# Reading a minibinder's interface with Mterra_03741

The target, Mterra_03741, is a putative metal-dependent hydrolase. The site considered here combines a loop near its N terminus with a loop, strand and helix near its C terminus.

Target sequence: MSDPRYPIGRFQAPPVITPEVREGWLQVLAQTPAHLRAAVEGLSEAQLDTPYREGGWTVRQVVHHVPDSHLNSYVRFKLALTEEAPAIKPYDEQAWARLADSRDTPVEVSLRLLEALHRRWVVLLRGLKEEDWQRSFVHPESGPTTLARALGLYAWHGSHHVAHITELRKRMGW

Starting minibinder, 70 residues: GLSNLNGKVTEEDREKALHLFDVLEKKGFTEESAYFRSLYEEFLKAEPKDAAVLLSIIFQAQDFLMSLFQ

Co-folded model of the target and the binder:
């Protein structure tokens, strides 16, 4: 398989999400900011402005996208914990990646943002009771999603984008 | 039910599946929608209907769509 968009495949949750599976995902989520930082360590500005695949985002855009995505998800978790199955508003990630702060901002800004965001996110998630994991939010396209499944999705999502960068580095010899 | 693979098929779950296939088509994922629809047609042929198979189709389609918004 050589599709550069899915270097670790697509997300697919197991049919039953046990506490052990959730703990594994939580560990991945906790480590994502450090893994993203390590993935870009030592890259020049020209390397950061290289698309990770033909027609894709630059490494810089990928780095800014991760906290954009995870900020939205963090809000969705809090809505699902404080409201009953709330409808959430999706965002246009392509349009966001074309904005100036995604194209031109130093990556350190988003690396620090992600670190702070995930610190609060992990605190939130470690405090959840068992019944909280069955709470859901409703996306207008994909439908209702439990917090247990959302945790797995975002653990995968961070790893997915880290792999975009690390696989580019392997291909380029960086 | 939820963890019970032998639970009863509901009209709500059928509607969820068909909606997800429609969303896939609207987004241009026609091959993927056709694949999930083929699984759904196999589900319809079974007697008795297997609710676990329907839920698996729903979850697979949901997971595919959720990975596109990230």
């Amino acid at each position: 398989m050589s599709d550069p968009r899915y270097p670790i495949g697509r997300f697919q949750a197991p049919p039953v999400i046990t506490p052990e599976v959730r703990e594994g995902w939580l560990q991945v989520l906790a480590q994502t900011p450090a893994h993203l930082r390590a993935a870009v360590e030592g890259l020049s500005e020209a390397q950061l402005d290289t698309p990770y695949r033909e027609g894709g985002w630059t490494v810089r855009q990928v780095v800014h996208h991760v906290p954009d995505s995870h900020l939205n998800s963090y809000v969705r978790f809090k809505l699902a914990l404080t409201e009953e199955a709330p409808a959430i508003k999706p965002y246009d990630e392509q349009a966001w990646a074309r904005l100036a702060d995604s194209r031109d901002t130093p990556v350190e800004v988003s690396l620090r943002l992600l670190e702070a965001l995930h610190r609060r996110w992990v605190v939130l998630l470690r405090g959840l009771k068992e019944e909280d994991w069955q709470r859901s939010f409703v996306h207008p396209e994909s439908g209702p999603t439990t917090l247990a499944r959302a945790l797995g999705l975002y653990a995968w999502h961070g790893s997915h984008h880290v792999a975009h960068i690390t696989e580019l580095r392997k291909r380029m010899g960086w | 039910g939820l963890s019970n693979l032998n639970g009863k098929v509901t009209e709500e779950d059928r509607e969820k599946a068909l909606h997800l296939f429609d969303v896939l088509e609207k987004k241009g994922f026609t091959e993927e929608s056709a694949y999930f629809r083929s699984l759904y047609e196999e589900f319809l042929k079974a007697e008795p209907k297997d609710a676990a198979v329907l839920l698996s189709i729903i979850f697979q389609a949901q997971d595919f769509l959720m990975s596109l918004f990230q």

At the start, binder helix 1 lay against target E141 and S142. Helix 3 ran between the target loop at R10 to A13 and the target helix carrying R149, L153 and W156, and the binder's tail reached target Y154 and H157. All structures and binding outcomes here were computed, not measured. Each trial was compared with the parent sequence, meaning the best design up to that point.

## Helix 3 and the tail

Trial 1 swapped binder L to S at position 68, which was predicted to make it bind better. This tail leucine had only grazed target Y6, R10 and E93. Serine hydrogen-bonded to R10, and neighbouring binder S67 gained packing against target F11. A small polar group probably suited the arginine better than a loosely placed hydrophobic one. The swap was carried forward.

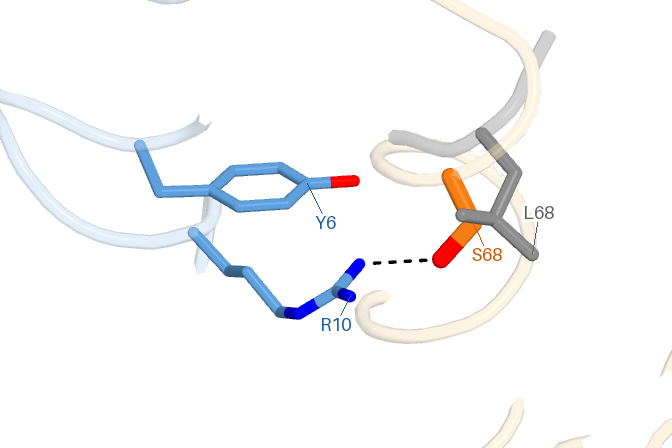
L to S at position 68 beside target Y6 and R10, with the old side chain gray, the new one orange and target residues blue. In every panel, a dashed line is a polar contact in that particular model; the text goes by what most predictions agree on, which may be fewer bonds.

Trial 2 changed D to P at position 63, leaving the parent sequence the far better predicted binder. On helix 3, the aspartate had rested against target F11 and Q12, hydrogen-bonded to the A13 backbone and formed a salt bridge with R149. The variant could not be placed reliably. Proline lacks both the charge and a backbone NH, so it may have cost the bridge and distorted the helix.

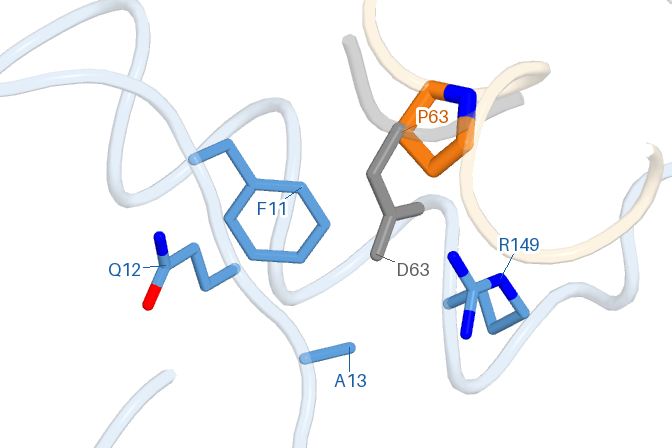
D to P at position 63, with target F11, Q12, A13 and R149.

Trial 3 combined D to E at position 13 with D to N at position 63, and predicted affinity went down. Binder position 13, on helix 1, made no lasting contact in either form. N63 hydrogen-bonded to target R149 but gave up the salt bridge and the contacts with F11, Q12 and A13. That loss was the likelier cause, although neither swap was tested alone.

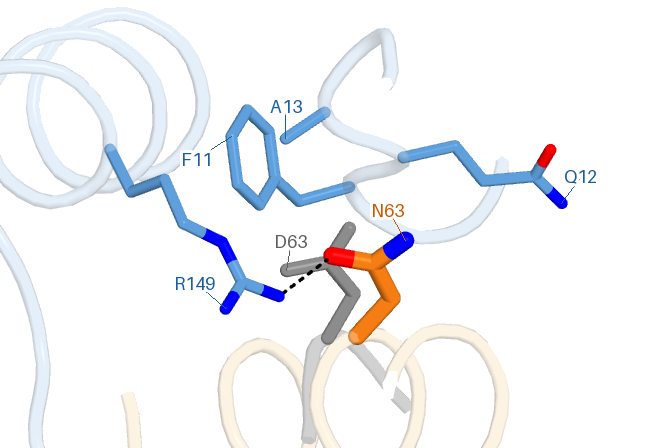
D to N at position 63, with target F11, Q12, A13 and R149.

In trial 4, with D to E at position 63, modelled engagement was far worse than the parent's. Glutamate retained the aspartate's contacts, while the backbone of binder F59 lost its hydrogen bond to target R149. The longer side chain may have shifted that arginine, though the contacts hardly explained so large a drop.

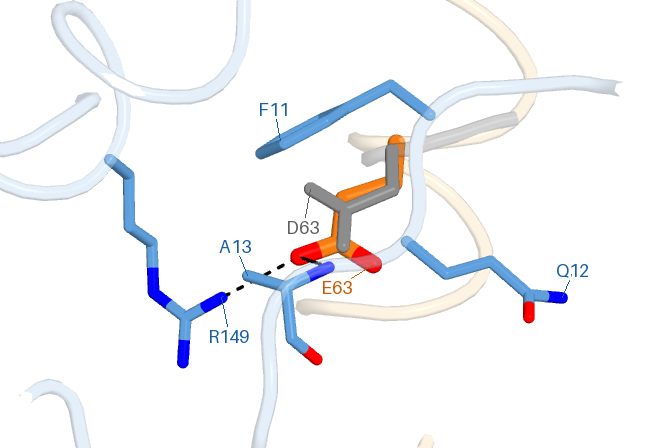
D to E at position 63, with target F11, Q12, A13 and R149.

Trial 5, S to N at position 68, was predicted to make binding much worse. Asparagine kept the hydrogen bond to target R10 and added one to Y6, but binder S67 lost its packing on target F11. The larger side chain perhaps displaced the end of the helix. An extra hydrogen bond need not improve an interface.

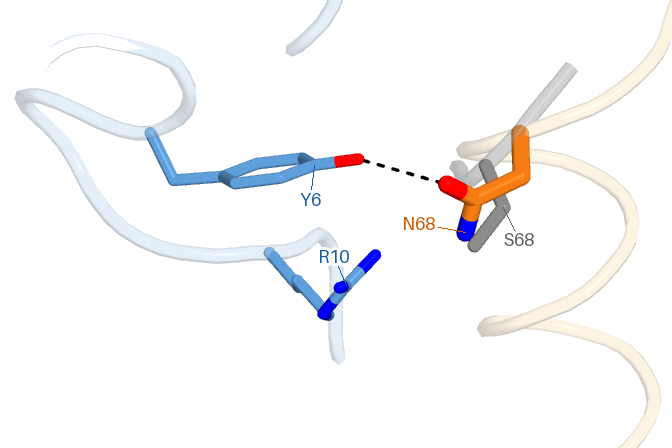
S to N at position 68, with target Y6 and R10.

Trial 6 paired F to E at position 59 with D to N at position 63, and the parent sequence remained the better predicted binder by a wide margin. Binder F59 had lain against target R149, the salt-bridge partner of binder D63. No dependable bound arrangement emerged. Disturbing both partners of that arginine may have been too much, but the blame could not be divided.

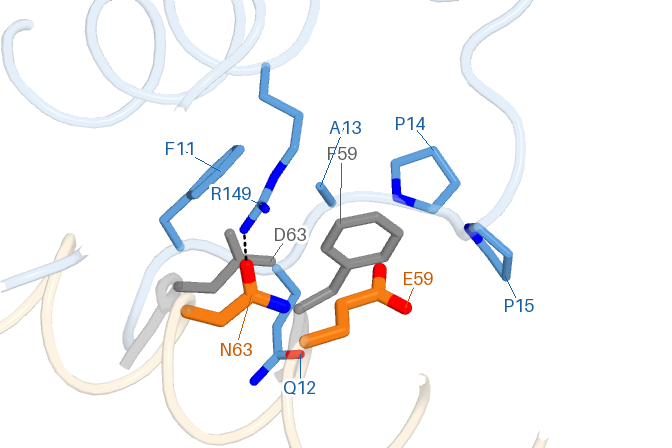
F to E at position 59 and D to N at position 63, with target F11 to P15 and R149.

Trial 7 made Q to T at position 62 and S to F at position 67, and predicted affinity fell sharply. Binder Q62 had hydrogen-bonded to the backbone of target S142 and P144, while binder S67 nestled against target R10, F11 and W156. The variant's placement was uncertain. Threonine may have been too short to reach, or phenylalanine too bulky to fit.

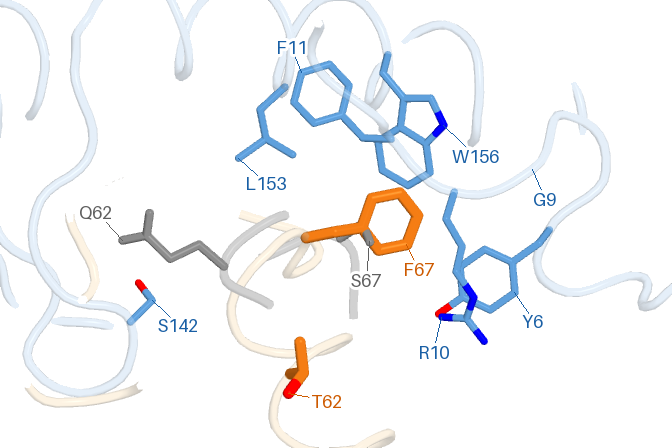
Q to T at position 62 and S to F at position 67, with target residues including R10, F11, S142 and W156.

In trial 8, with F to L at position 64 and F to W at position 69, the target was predicted to be engaged less well. Leucine still touched target R10. In the tail, tryptophan traded packing on target H139 for E93, Y154 and H157, and its backbone bonded to target Y6. Meanwhile, binder S68 lost its hydrogen bond to target R10, which may have offset those gains.

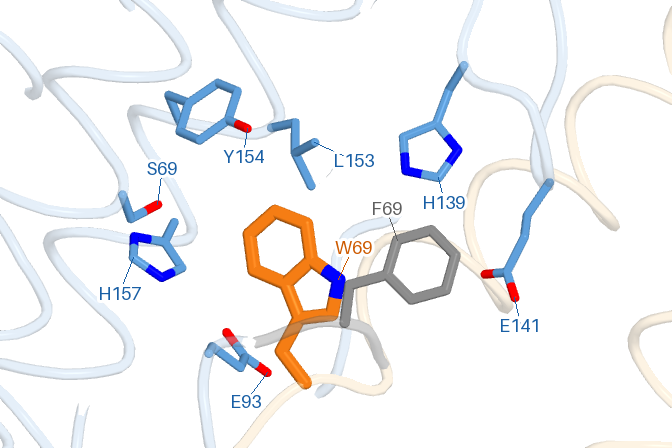
F to W at position 69, with target residues including E93, H139, Y154 and H157.

Trial 9 took F to L at position 64 alone, which worsened predicted binding. Packing on target R10 persisted, but binder S68 again lost its bond there, and binder K16 left target P144. The flat aromatic ring may have held the arginine in place for the serine. This swap could therefore account for the previous result without implicating tryptophan.

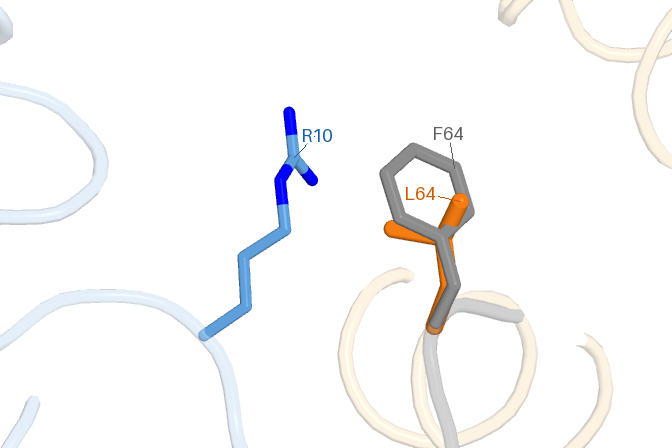
F to L at position 64, with target R10.

## Helix 1 and the loop before it

Trial 10 joined L to Y at position 20 with D to E at position 63, and the parent sequence was still expected to bind better. Tyrosine kept leucine's packing on target S142 and added a hydrogen bond to its backbone, while glutamate kept the bridge to target R149. The drop was smaller than with glutamate alone, suggesting that tyrosine partly compensated.

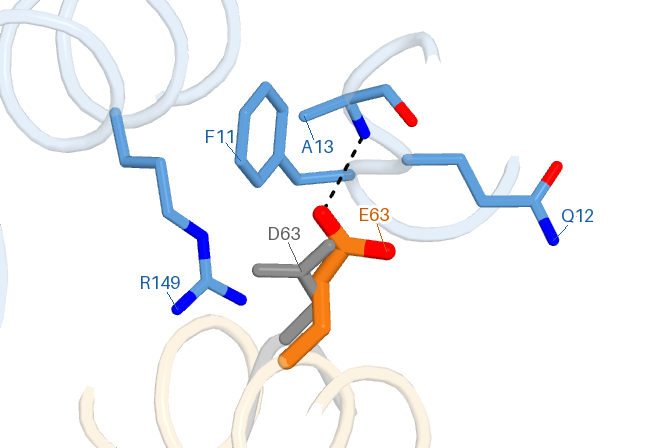
D to E at position 63, with target F11, Q12, A13 and R149.

For trial 11, L to S at position 20, predicted affinity dropped steeply. Serine lost the contact with target S142, binder K16 and Q62 lost theirs with target P144, and binder M66 left target T145. Taken with the tyrosine result, this suggested that bulk at position 20 helped seat the binder along the target's loop and strand.

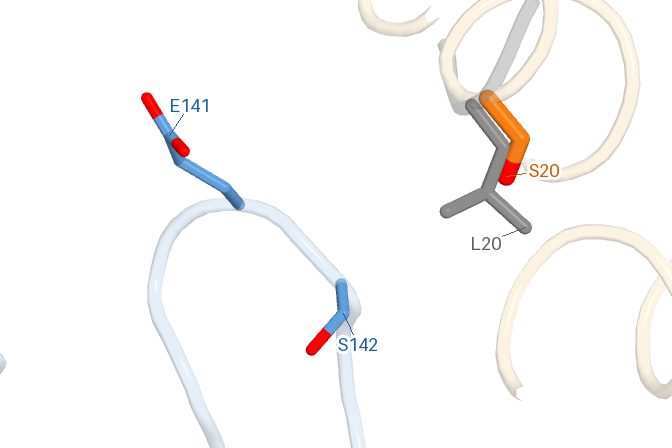
L to S at position 20, with target E141 and S142.

In trial 12, with L to E at position 5, modelled engagement about equalled the parent's. Neither residue at this binder loop position touched the target consistently, which probably explained why the new charge mattered little. The swap was not kept.

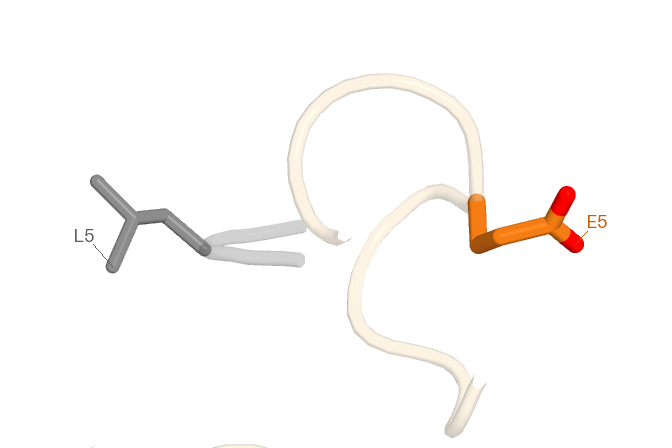
L to E at position 5, with the old binder laid onto the new pose and no target residue near enough to draw.

## The tail and the target's helix

Trial 13, F to R at position 69, was predicted to make the binder hold the target better. Phenylalanine had leaned on target H139. Arginine instead hydrogen-bonded to target Y154 and H157 and lay against W156 and H157, while its backbone bonded to target R5 and Y6. Binder S67 gained hydrogen bonds to target R10 and F11, and binder Q70 to target R53. A long side chain with a polar tip apparently suited these polar aromatic residues and settled the whole tail. This became the parent sequence.

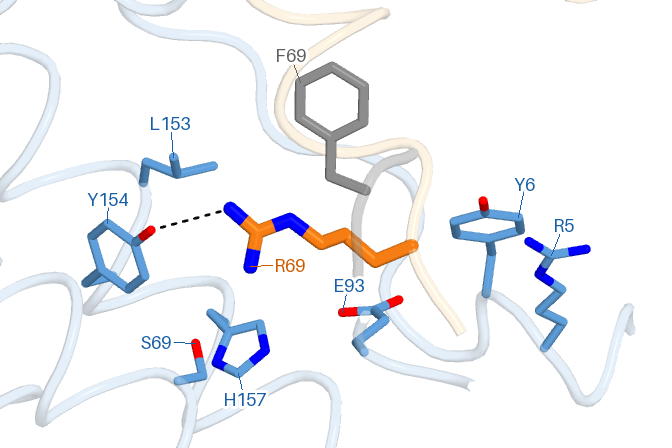
F to R at position 69, with target residues including R5, Y6, Y154 and H157.

## Along helices 1 and 3

Trial 14 brought K to L at position 16 and Q to R at position 60, and the parent sequence was outperformed in predicted binding. Leucine, like lysine, rested on target P144, and may have better matched its nonpolar ring. Binder Q60 had only brushed target Q12, and arginine found no regular partner. Neither swap could be credited separately, and both were carried forward.

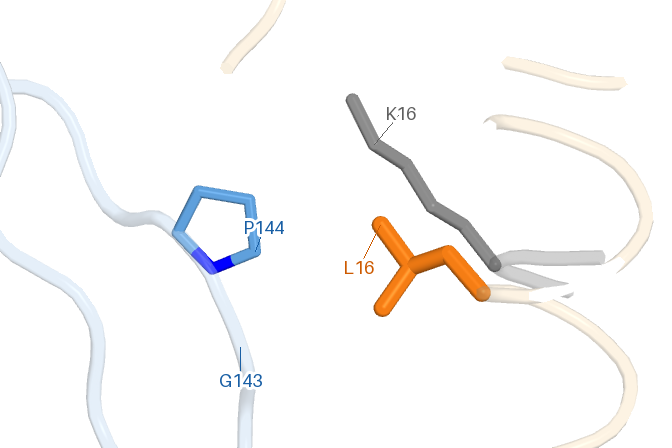
K to L at position 16, with target G143 and P144.

For trial 15, F to N at position 59, predicted affinity stayed about the same. Asparagine preserved both the packing and the backbone hydrogen bond with target R149, so the aromatic ring seemed dispensable here. The parent kept phenylalanine.

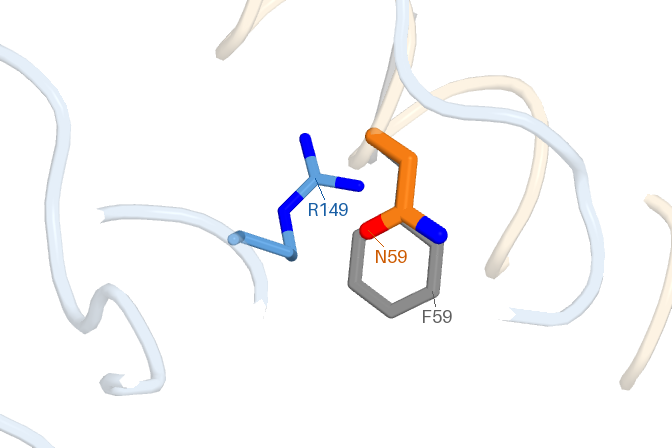
F to N at position 59, with target R149.

In trial 16, with K to S at position 27, modelled engagement was worse. Short, neutral serine could not replace lysine's salt bridge to target E141, and binder H19 lost its bond to the backbone of target P140. Binder R69 picked up a bridge to E141 but lost its backbone bond to target R5. The target's charge seemed better met from helix 1.

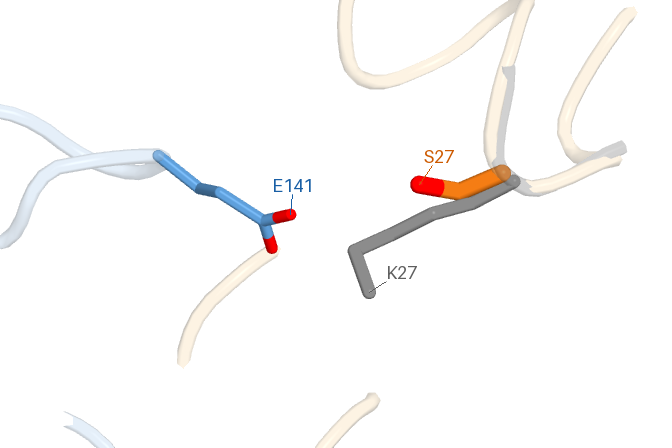
K to S at position 27, with target E141.

Trial 17, V to L at position 9 with F to N at position 59, made essentially no difference to predicted binding. Binder loop position 9 had no persistent contact either way, and N59 again held target R149. Binder R69 lost its hydrogen bond to target H157 at no evident cost. Neither swap was kept.

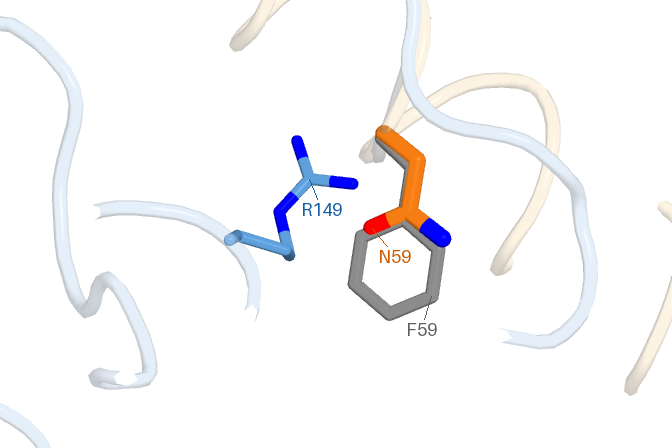
F to N at position 59, with target R149.

## The whole interface

The best design came from trial 14 and was predicted to bind far better than the start. It carried K to L at position 16, Q to R at position 60, L to S at position 68 and F to R at position 69.

Final sequence: GLSNLNGKVTEEDRELALHLFDVLEKKGFTEESAYFRSLYEEFLKAEPKDAAVLLSIIFRAQDFLMSSRQ

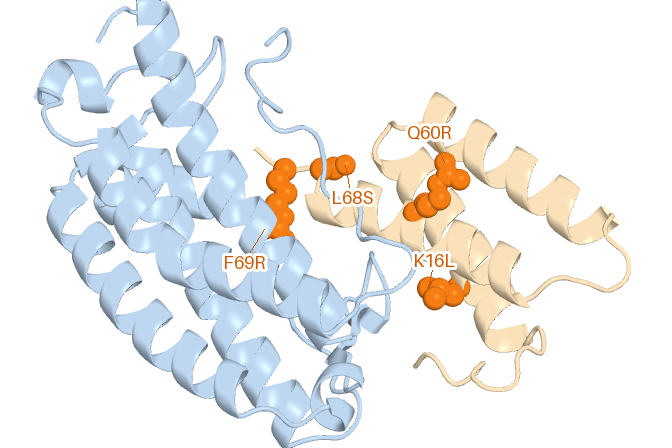
The final complex, with the target pale blue, the binder pale orange and side chains that differ from the start as orange spheres.

On helix 3, the predictions favored aspartate at position 63, linking target R149 to the F11 to A13 loop, and phenylalanine at 64 against target R10. In the tail, they favored small, polar serine at 68 and arginine at 69, reaching target Y154 and H157. On helix 1, they favored a bulky side chain at 20 against target S142 and a positive charge at 27 opposite target E141. Binder L16 and R60 were supported only as a pair, while positions 5 and 9 tolerated the swaps tried and 59 accepted asparagine.

The predictions argued against proline, glutamate and probably asparagine at binder position 63, leucine at 64, asparagine at 68, and serine at 20 or 27. They also disfavored threonine at 62 together with phenylalanine at 67. At the end of helix 3, matching a side chain's length and shape appeared to matter as much as matching its charge or polarity.